# Fitting a minibinder to a TetR-like C-terminal domain

The site on this TetR-like C-terminal domain-containing protein from Bacillales posed a problem of shape and polarity. Its helices presented many leucines, isoleucines and phenylalanines, interspersed with polar and charged groups. A binder had to cover the greasy surface without crowding it or burying unpartnered charges.

Target sequence: MRSIEEELIEKMMSTINISGEENILNELLKLILINKDLCKIIFNEKNSSHVLNTVLNSAHDITIAEIRRKLPNANETHLEYFFTYSTGGIIKVIRKWINDDMNIPTEEVVQILESMNVMSSQ

Starting 90-residue minibinder: DDVFEELKKLADKGFSLKELLKLIKKAAKSSDNPFSVNQFVLAFAILSLIFSALDAAKEYAKNHPPDSDDSKDSMAKFLAENILGLDFDN

All structures and outcomes here were computed, and remain plausible predictions untested by experiment. A script chose the replacements, and each candidate was built from and compared with the incumbent, the best design so far. Residues belong to the binder unless labelled as the target's.

## L7→M + E19→K + L20→E + L86→H

This candidate came out behind in the prediction, with no reliable placement on the target. L20 in helix 2 had rested on target A59, and loop residue L86 on target N47, while L7 and E19 lacked stable contacts. Putting a charge against alanine's methyl group may have been costly.

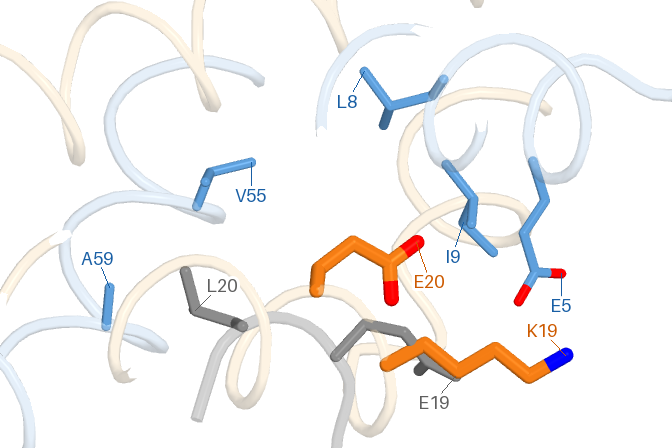
E19→K and L20→E near target E5, I9, V55 and A59, with old side chains gray, new ones orange and target residues blue. These views use one predicted model apiece and draw its polar contacts as dashes; the discussion ignores those that don't recur across predictions.

## K25→Y + I46→D + L54→V

The prediction put this candidate far behind, its pose uncertain. K25 had touched target E66, while I46 and L54 in helix 3 had met target L28, F43 and L38. Aspartate at 46 was the likeliest culprit, since burying a carboxylate strips away its water.

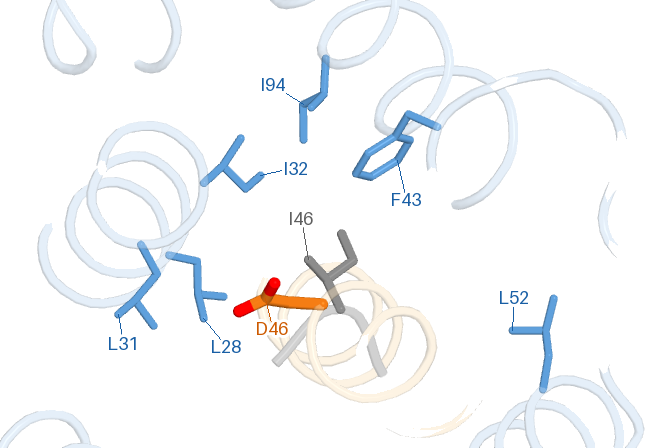
I46→D among target L28, L31, F43 and L52.

## K29→S + F35→L

The pair came out behind, without a dependable pose. K29 had made a backbone hydrogen bond with target K70. F35, early in helix 3, had lain against target F82, S86, I90 and N117, a patch that leucine perhaps covered less well.

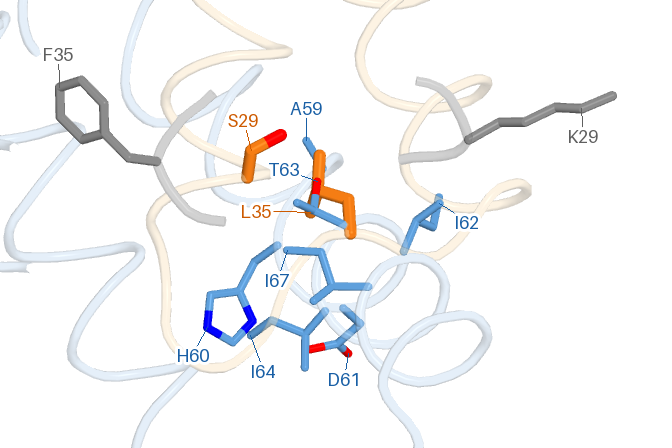
F35→L and K29→S, laid onto the earlier pose, with target A59, I62, T63 and I67.

## D1→S + F44→Y

This candidate came out ahead in the prediction and became the incumbent. Position 1 held no lasting contact before or after. F44 in helix 3 had grazed target M12 and V55, whereas tyrosine made no stable contact, and L86 left target N47. The contacts did not explain the gain.

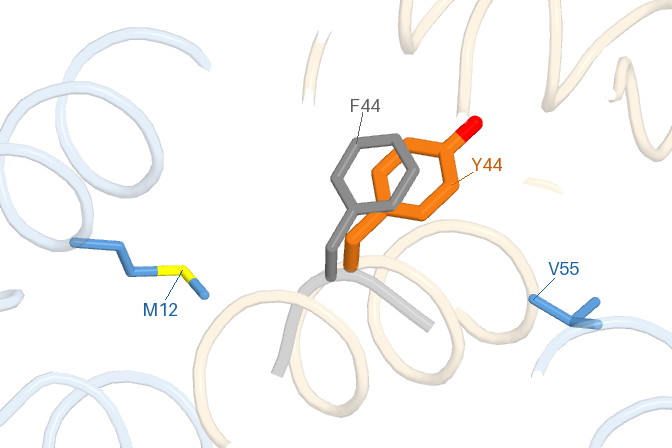
F44→Y near target M12 and V55.

## I24→V + L84→F

These replacements fell far behind and left the pose unresolved. I24 in helix 2 had nestled among target A59, I62, T63 and E66, so losing one carbon may have loosened the fit. Loop residue L84 had only brushed target N47 and V51.

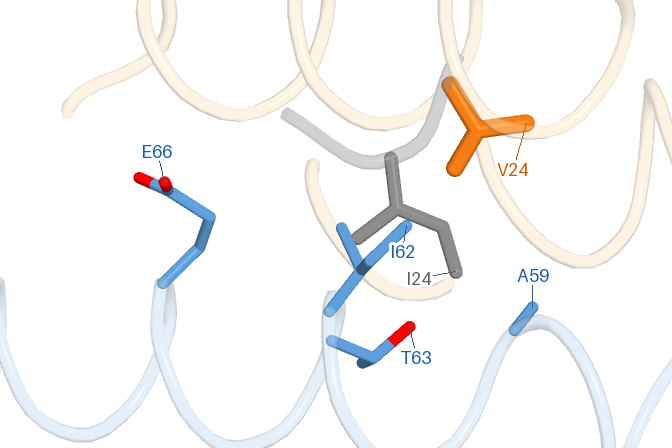
I24→V against target A59, I62, T63 and E66.

## A43→G + I50→V

The candidate came out far behind, with no convincing placement. In helix 3, I50 had reached target L31, C39 and F43, while A43 made only glancing contacts. Both replacements removed hydrophobic surface, and glycine may also have weakened the helix.

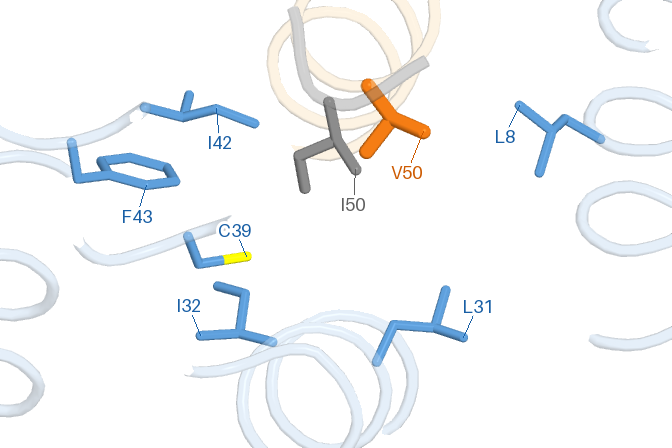
I50→V near target L31, C39, I42 and F43.

## L23→I + F35→Y + F40→Y + A76→E

Together these came out ahead, and all were carried forward. I23 found a new contact with target M12, and E76 in helix 4 settled against target I41. Y35 kept all of phenylalanine's partners, while Y40 kept target I16 and I24 but not M13. Elsewhere, F4 gained target E27 and L28, though L49 and I50 each lost a partner. Tyrosine preserved the aromatic surfaces, but no single replacement could be credited.

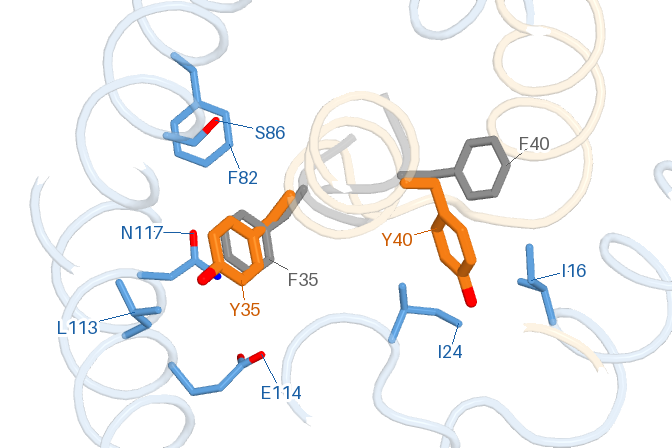
F35→Y and F40→Y with target I16, I24, F82, S86 and N117.

## E19→D + I23→L

The prediction came out about level, so the incumbent stayed. E19 had touched target I9 and sat near the like-charged target E5, and I23 had touched target M12. Neither new residue held a contact, so relief from repulsion may have offset lost packing.

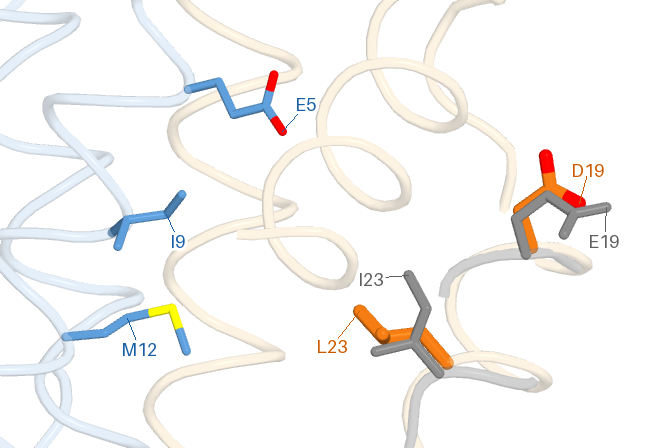
E19→D and I23→L near target E5, I9 and M12.

## K13→R + A28→Y + I50→F + F88→V

This set landed far behind and could not be placed reliably. A28 had sat against target E66, and I50 against target C39, I42 and F43, so aromatic rings may have crowded both sites. K13 and F88 had made little or no contact.

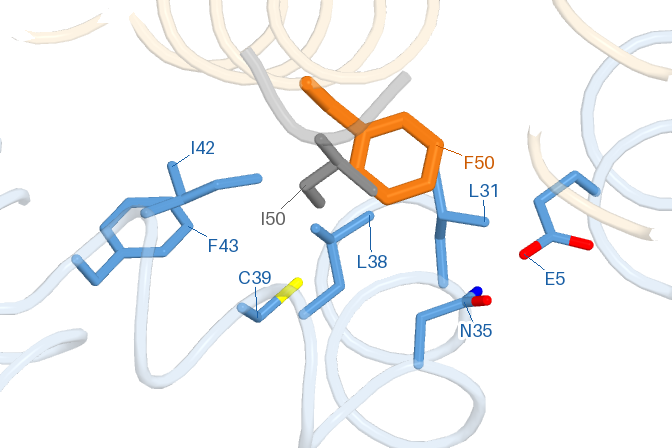
I50→F among target L31, C39, I42 and F43.

## V3→L + F4→Y + I24→A + D89→S

The candidate came out far behind, in a shifted pose. In helix 1, L3 moved to target I16 and E27, while Y4 traded target E27, L28 and L31 for I34. Position 89 stayed unengaged. A24 lost all of isoleucine's contacts, again suggesting a need for bulk there, and D32's salt bridge to target K70 broke.

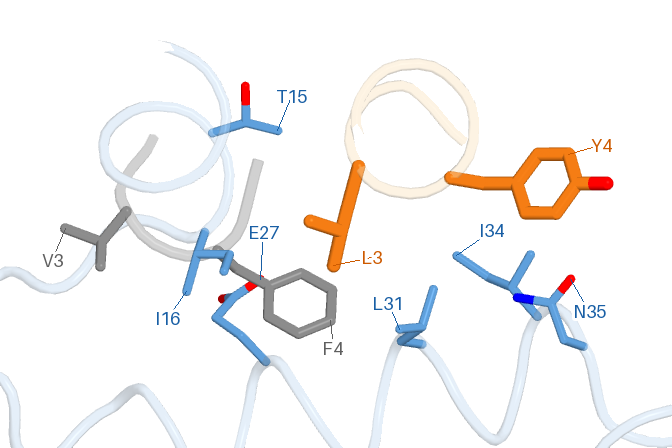
V3→L and F4→Y near target I16, E27, L31 and I34, with the old binder laid onto the new pose.

## D2→W + E19→H + N38→M + G85→Y

Here the prediction placed the candidate behind. N38 in helix 3 had hydrogen-bonded to target S86. Methionine touched target F83, S86 and T87 but lacked that bond, a plausible cost. The other new residues found no stable partners, and a shift in pose pulled F15 off target V55.

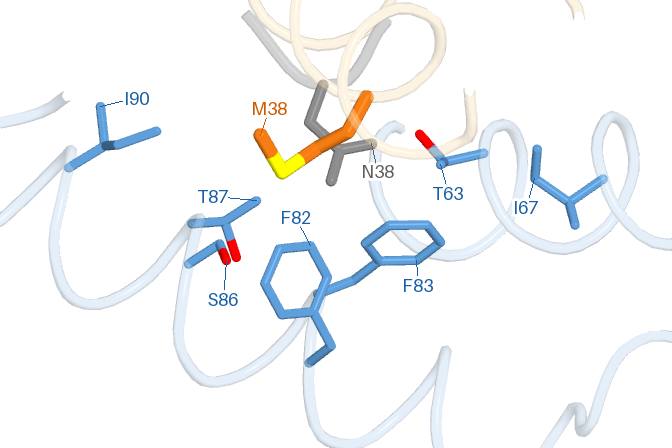
N38→M near target F83, S86 and T87.

## E6→D + V37→I + N38→V

This combination came out far behind. I37 still met target I67, but D6 lost glutamate's salt bridge to target K11, and V38 exchanged the hydrogen bond for contact with target F82. The binder shifted and F4 lost contacts. Valine's inability to reproduce asparagine's bond may have contributed.

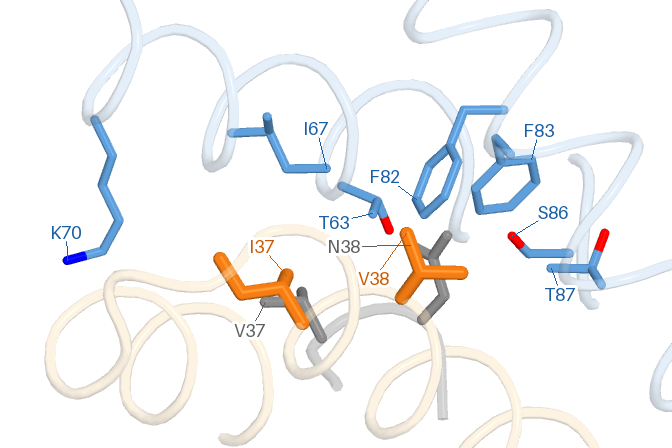
N38→V and V37→I near target I67, F82, F83 and S86.

## L7→N + L42→I

The two came out behind in the prediction. N7 lost leucine's faint contacts, while I42 kept target L56, T87, I90 and I91. Nevertheless the pose moved, separating F4 and L47 from target L28. Either altered branching at 42 or polarity in helix 1 could have been responsible.

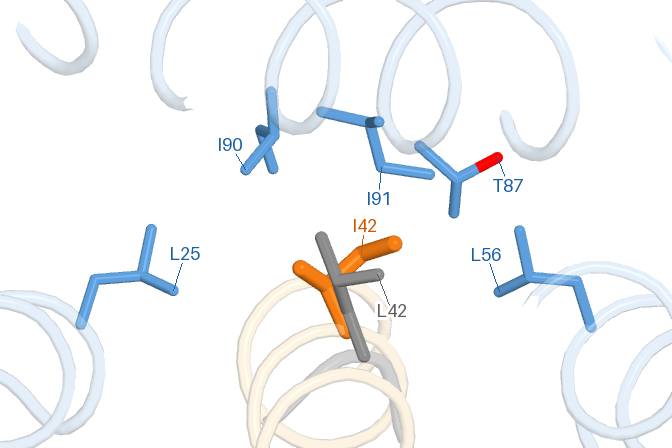
L42→I against target L56, T87, I90 and I91.

## K26→N + S31→Q + F88→L

The candidate trailed far behind, with an uncertain pose. K26 in helix 2 had leaned on target M13, which the shorter, polar asparagine probably suited less. S31 had merely grazed target K70, and F88 lacked a steady partner, so the contacts explained little else.

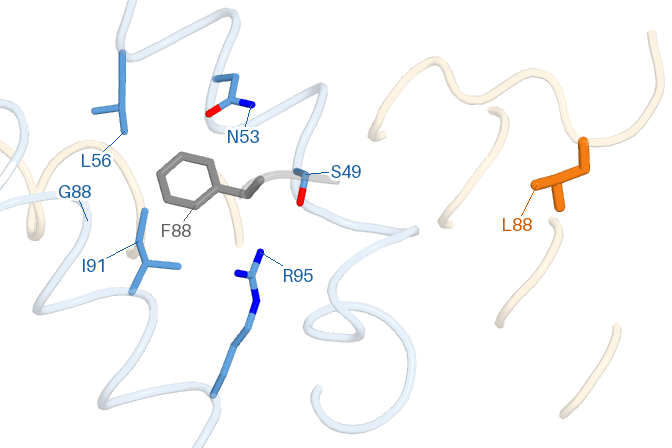
F88→L, laid onto the earlier pose, with target N53, L56, I91 and R95.

## E6→M + K26→F + A53→G

This trio came out ahead and became the incumbent. M6 gave up the salt bridge to target K11 and lay against target M12 and M13. F26 extended lysine's contact with target M13 to I16 and I18, while G53 loosened its hold on target L38 and I42. S1 and E76 gained hydrogen bonds to target E27 and N47, respectively. Better coverage of the methionine-rich patch likely helped, though the replacements were not separated.

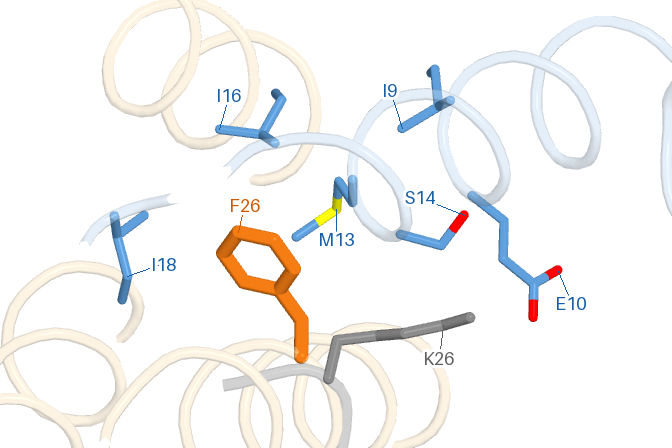
K26→F beside target M13, I16 and I18.

## L20→V + I24→Y + N38→I + F88→N

The prediction left this candidate far behind, its pose displaced. V20 lost target A59, and N88 lost phenylalanine's contact with target T54. Y24 swapped its packing for a hydrogen bond to target T63, while I38 gained packing but lost the bond to target S86. These exchanges may have put the wrong chemistry at both sites.

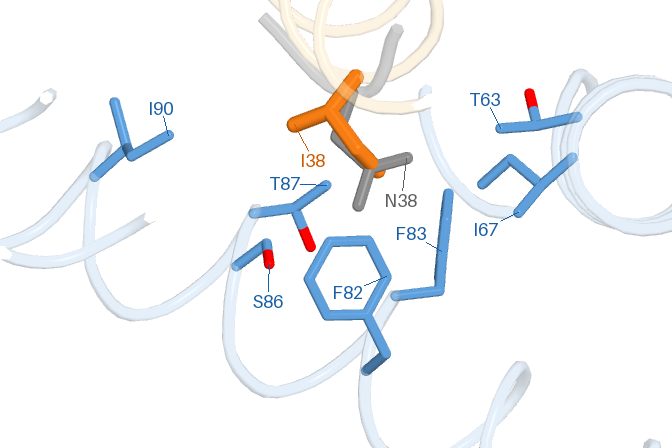
N38→I among target I67, F82, F83, S86 and T87.

## M6→D + A28→I

This pair came out far behind, lacking a reliable pose. Aspartate replaced the greasy side chain against target M12 and M13, and isoleucine added bulk beside target E66. Both were plausible liabilities.

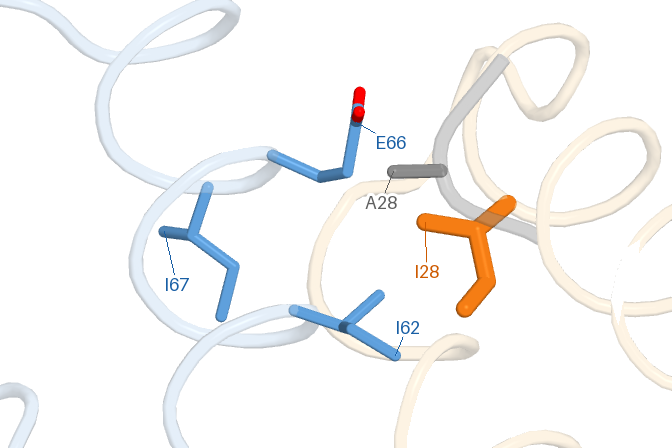
A28→I near target I62, E66 and I67.

## L20→M + N33→S + Y35→F + L47→I

With these replacements, the candidate finished far behind. M20 and F35 lost their positions' contacts, I47 only skimmed target L28, and position 33 remained unengaged. Since phenylalanine had fitted at 35 before, its detachment probably reflected the accompanying shift in pose.

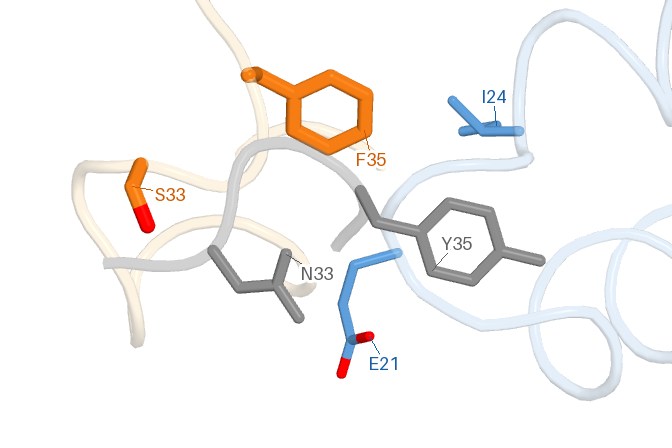
Y35→F and N33→S with target E21 and I24, the old binder laid onto the new pose.

## K29→I + P34→I + A45→W + I50→V

The candidate came out far behind, with no trustworthy placement. K29 had bonded through the backbone to target K70, and P34 had met target I67, L79 and F82. Tryptophan probably overfilled A45's space beside target V55, while valine shortened I50's reach toward target C39 and F43.

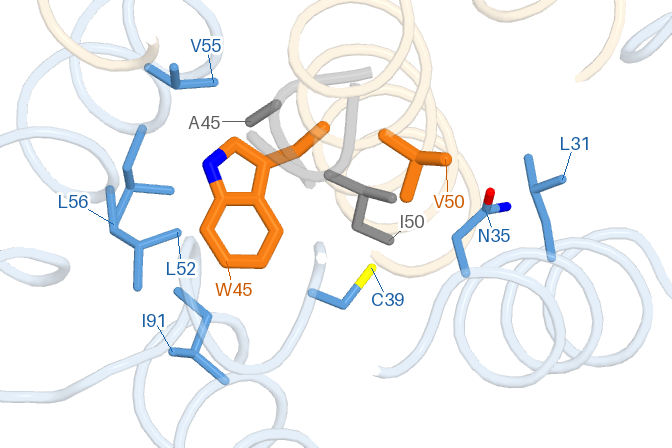
I50→V and A45→W near target L31, C39, L52 and V55.

## The resulting design

The best design carried D1→S + E6→M + L23→I + K26→F + F35→Y + F40→Y + F44→Y + A53→G + A76→E. It came out far ahead of the start in the prediction, with a confidently modelled interface.

Final sequence: SDVFEMLKKLADKGFSLKELLKIIKFAAKSSDNPYSVNQYVLAYAILSLIFSGLDAAKEYAKNHPPDSDDSKDSMEKFLAENILGLDFDN

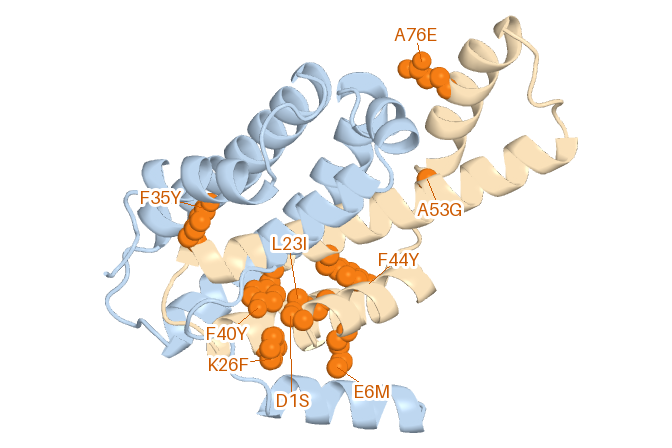
The whole final complex, with the target pale blue, the binder pale orange and side chains differing from the start as orange spheres.

## What the predictions favored

Because replacements came in groups, these preferences were inferences. The predictions favored a hydrophobic helix 3, with L42, I46, L47 and I50 covering target L56, I90, L28 and F43, and an aromatic ring at 35 against target F82. Helix 2 did best with leucine at 20 and isoleucine at 24, near target A59. Methionine at 6 and phenylalanine at 26 suited the patch around target M13, while F4 covered target L28 and L31.

Among polar contacts, the predictions favored retaining N38's hydrogen bond to target S86 and D32's salt bridge to target K70. They argued against acids at 20 and 46, aspartate at 6, bulk at 28 and 45, and either shrinking or enlarging the isoleucines at 24 and 50.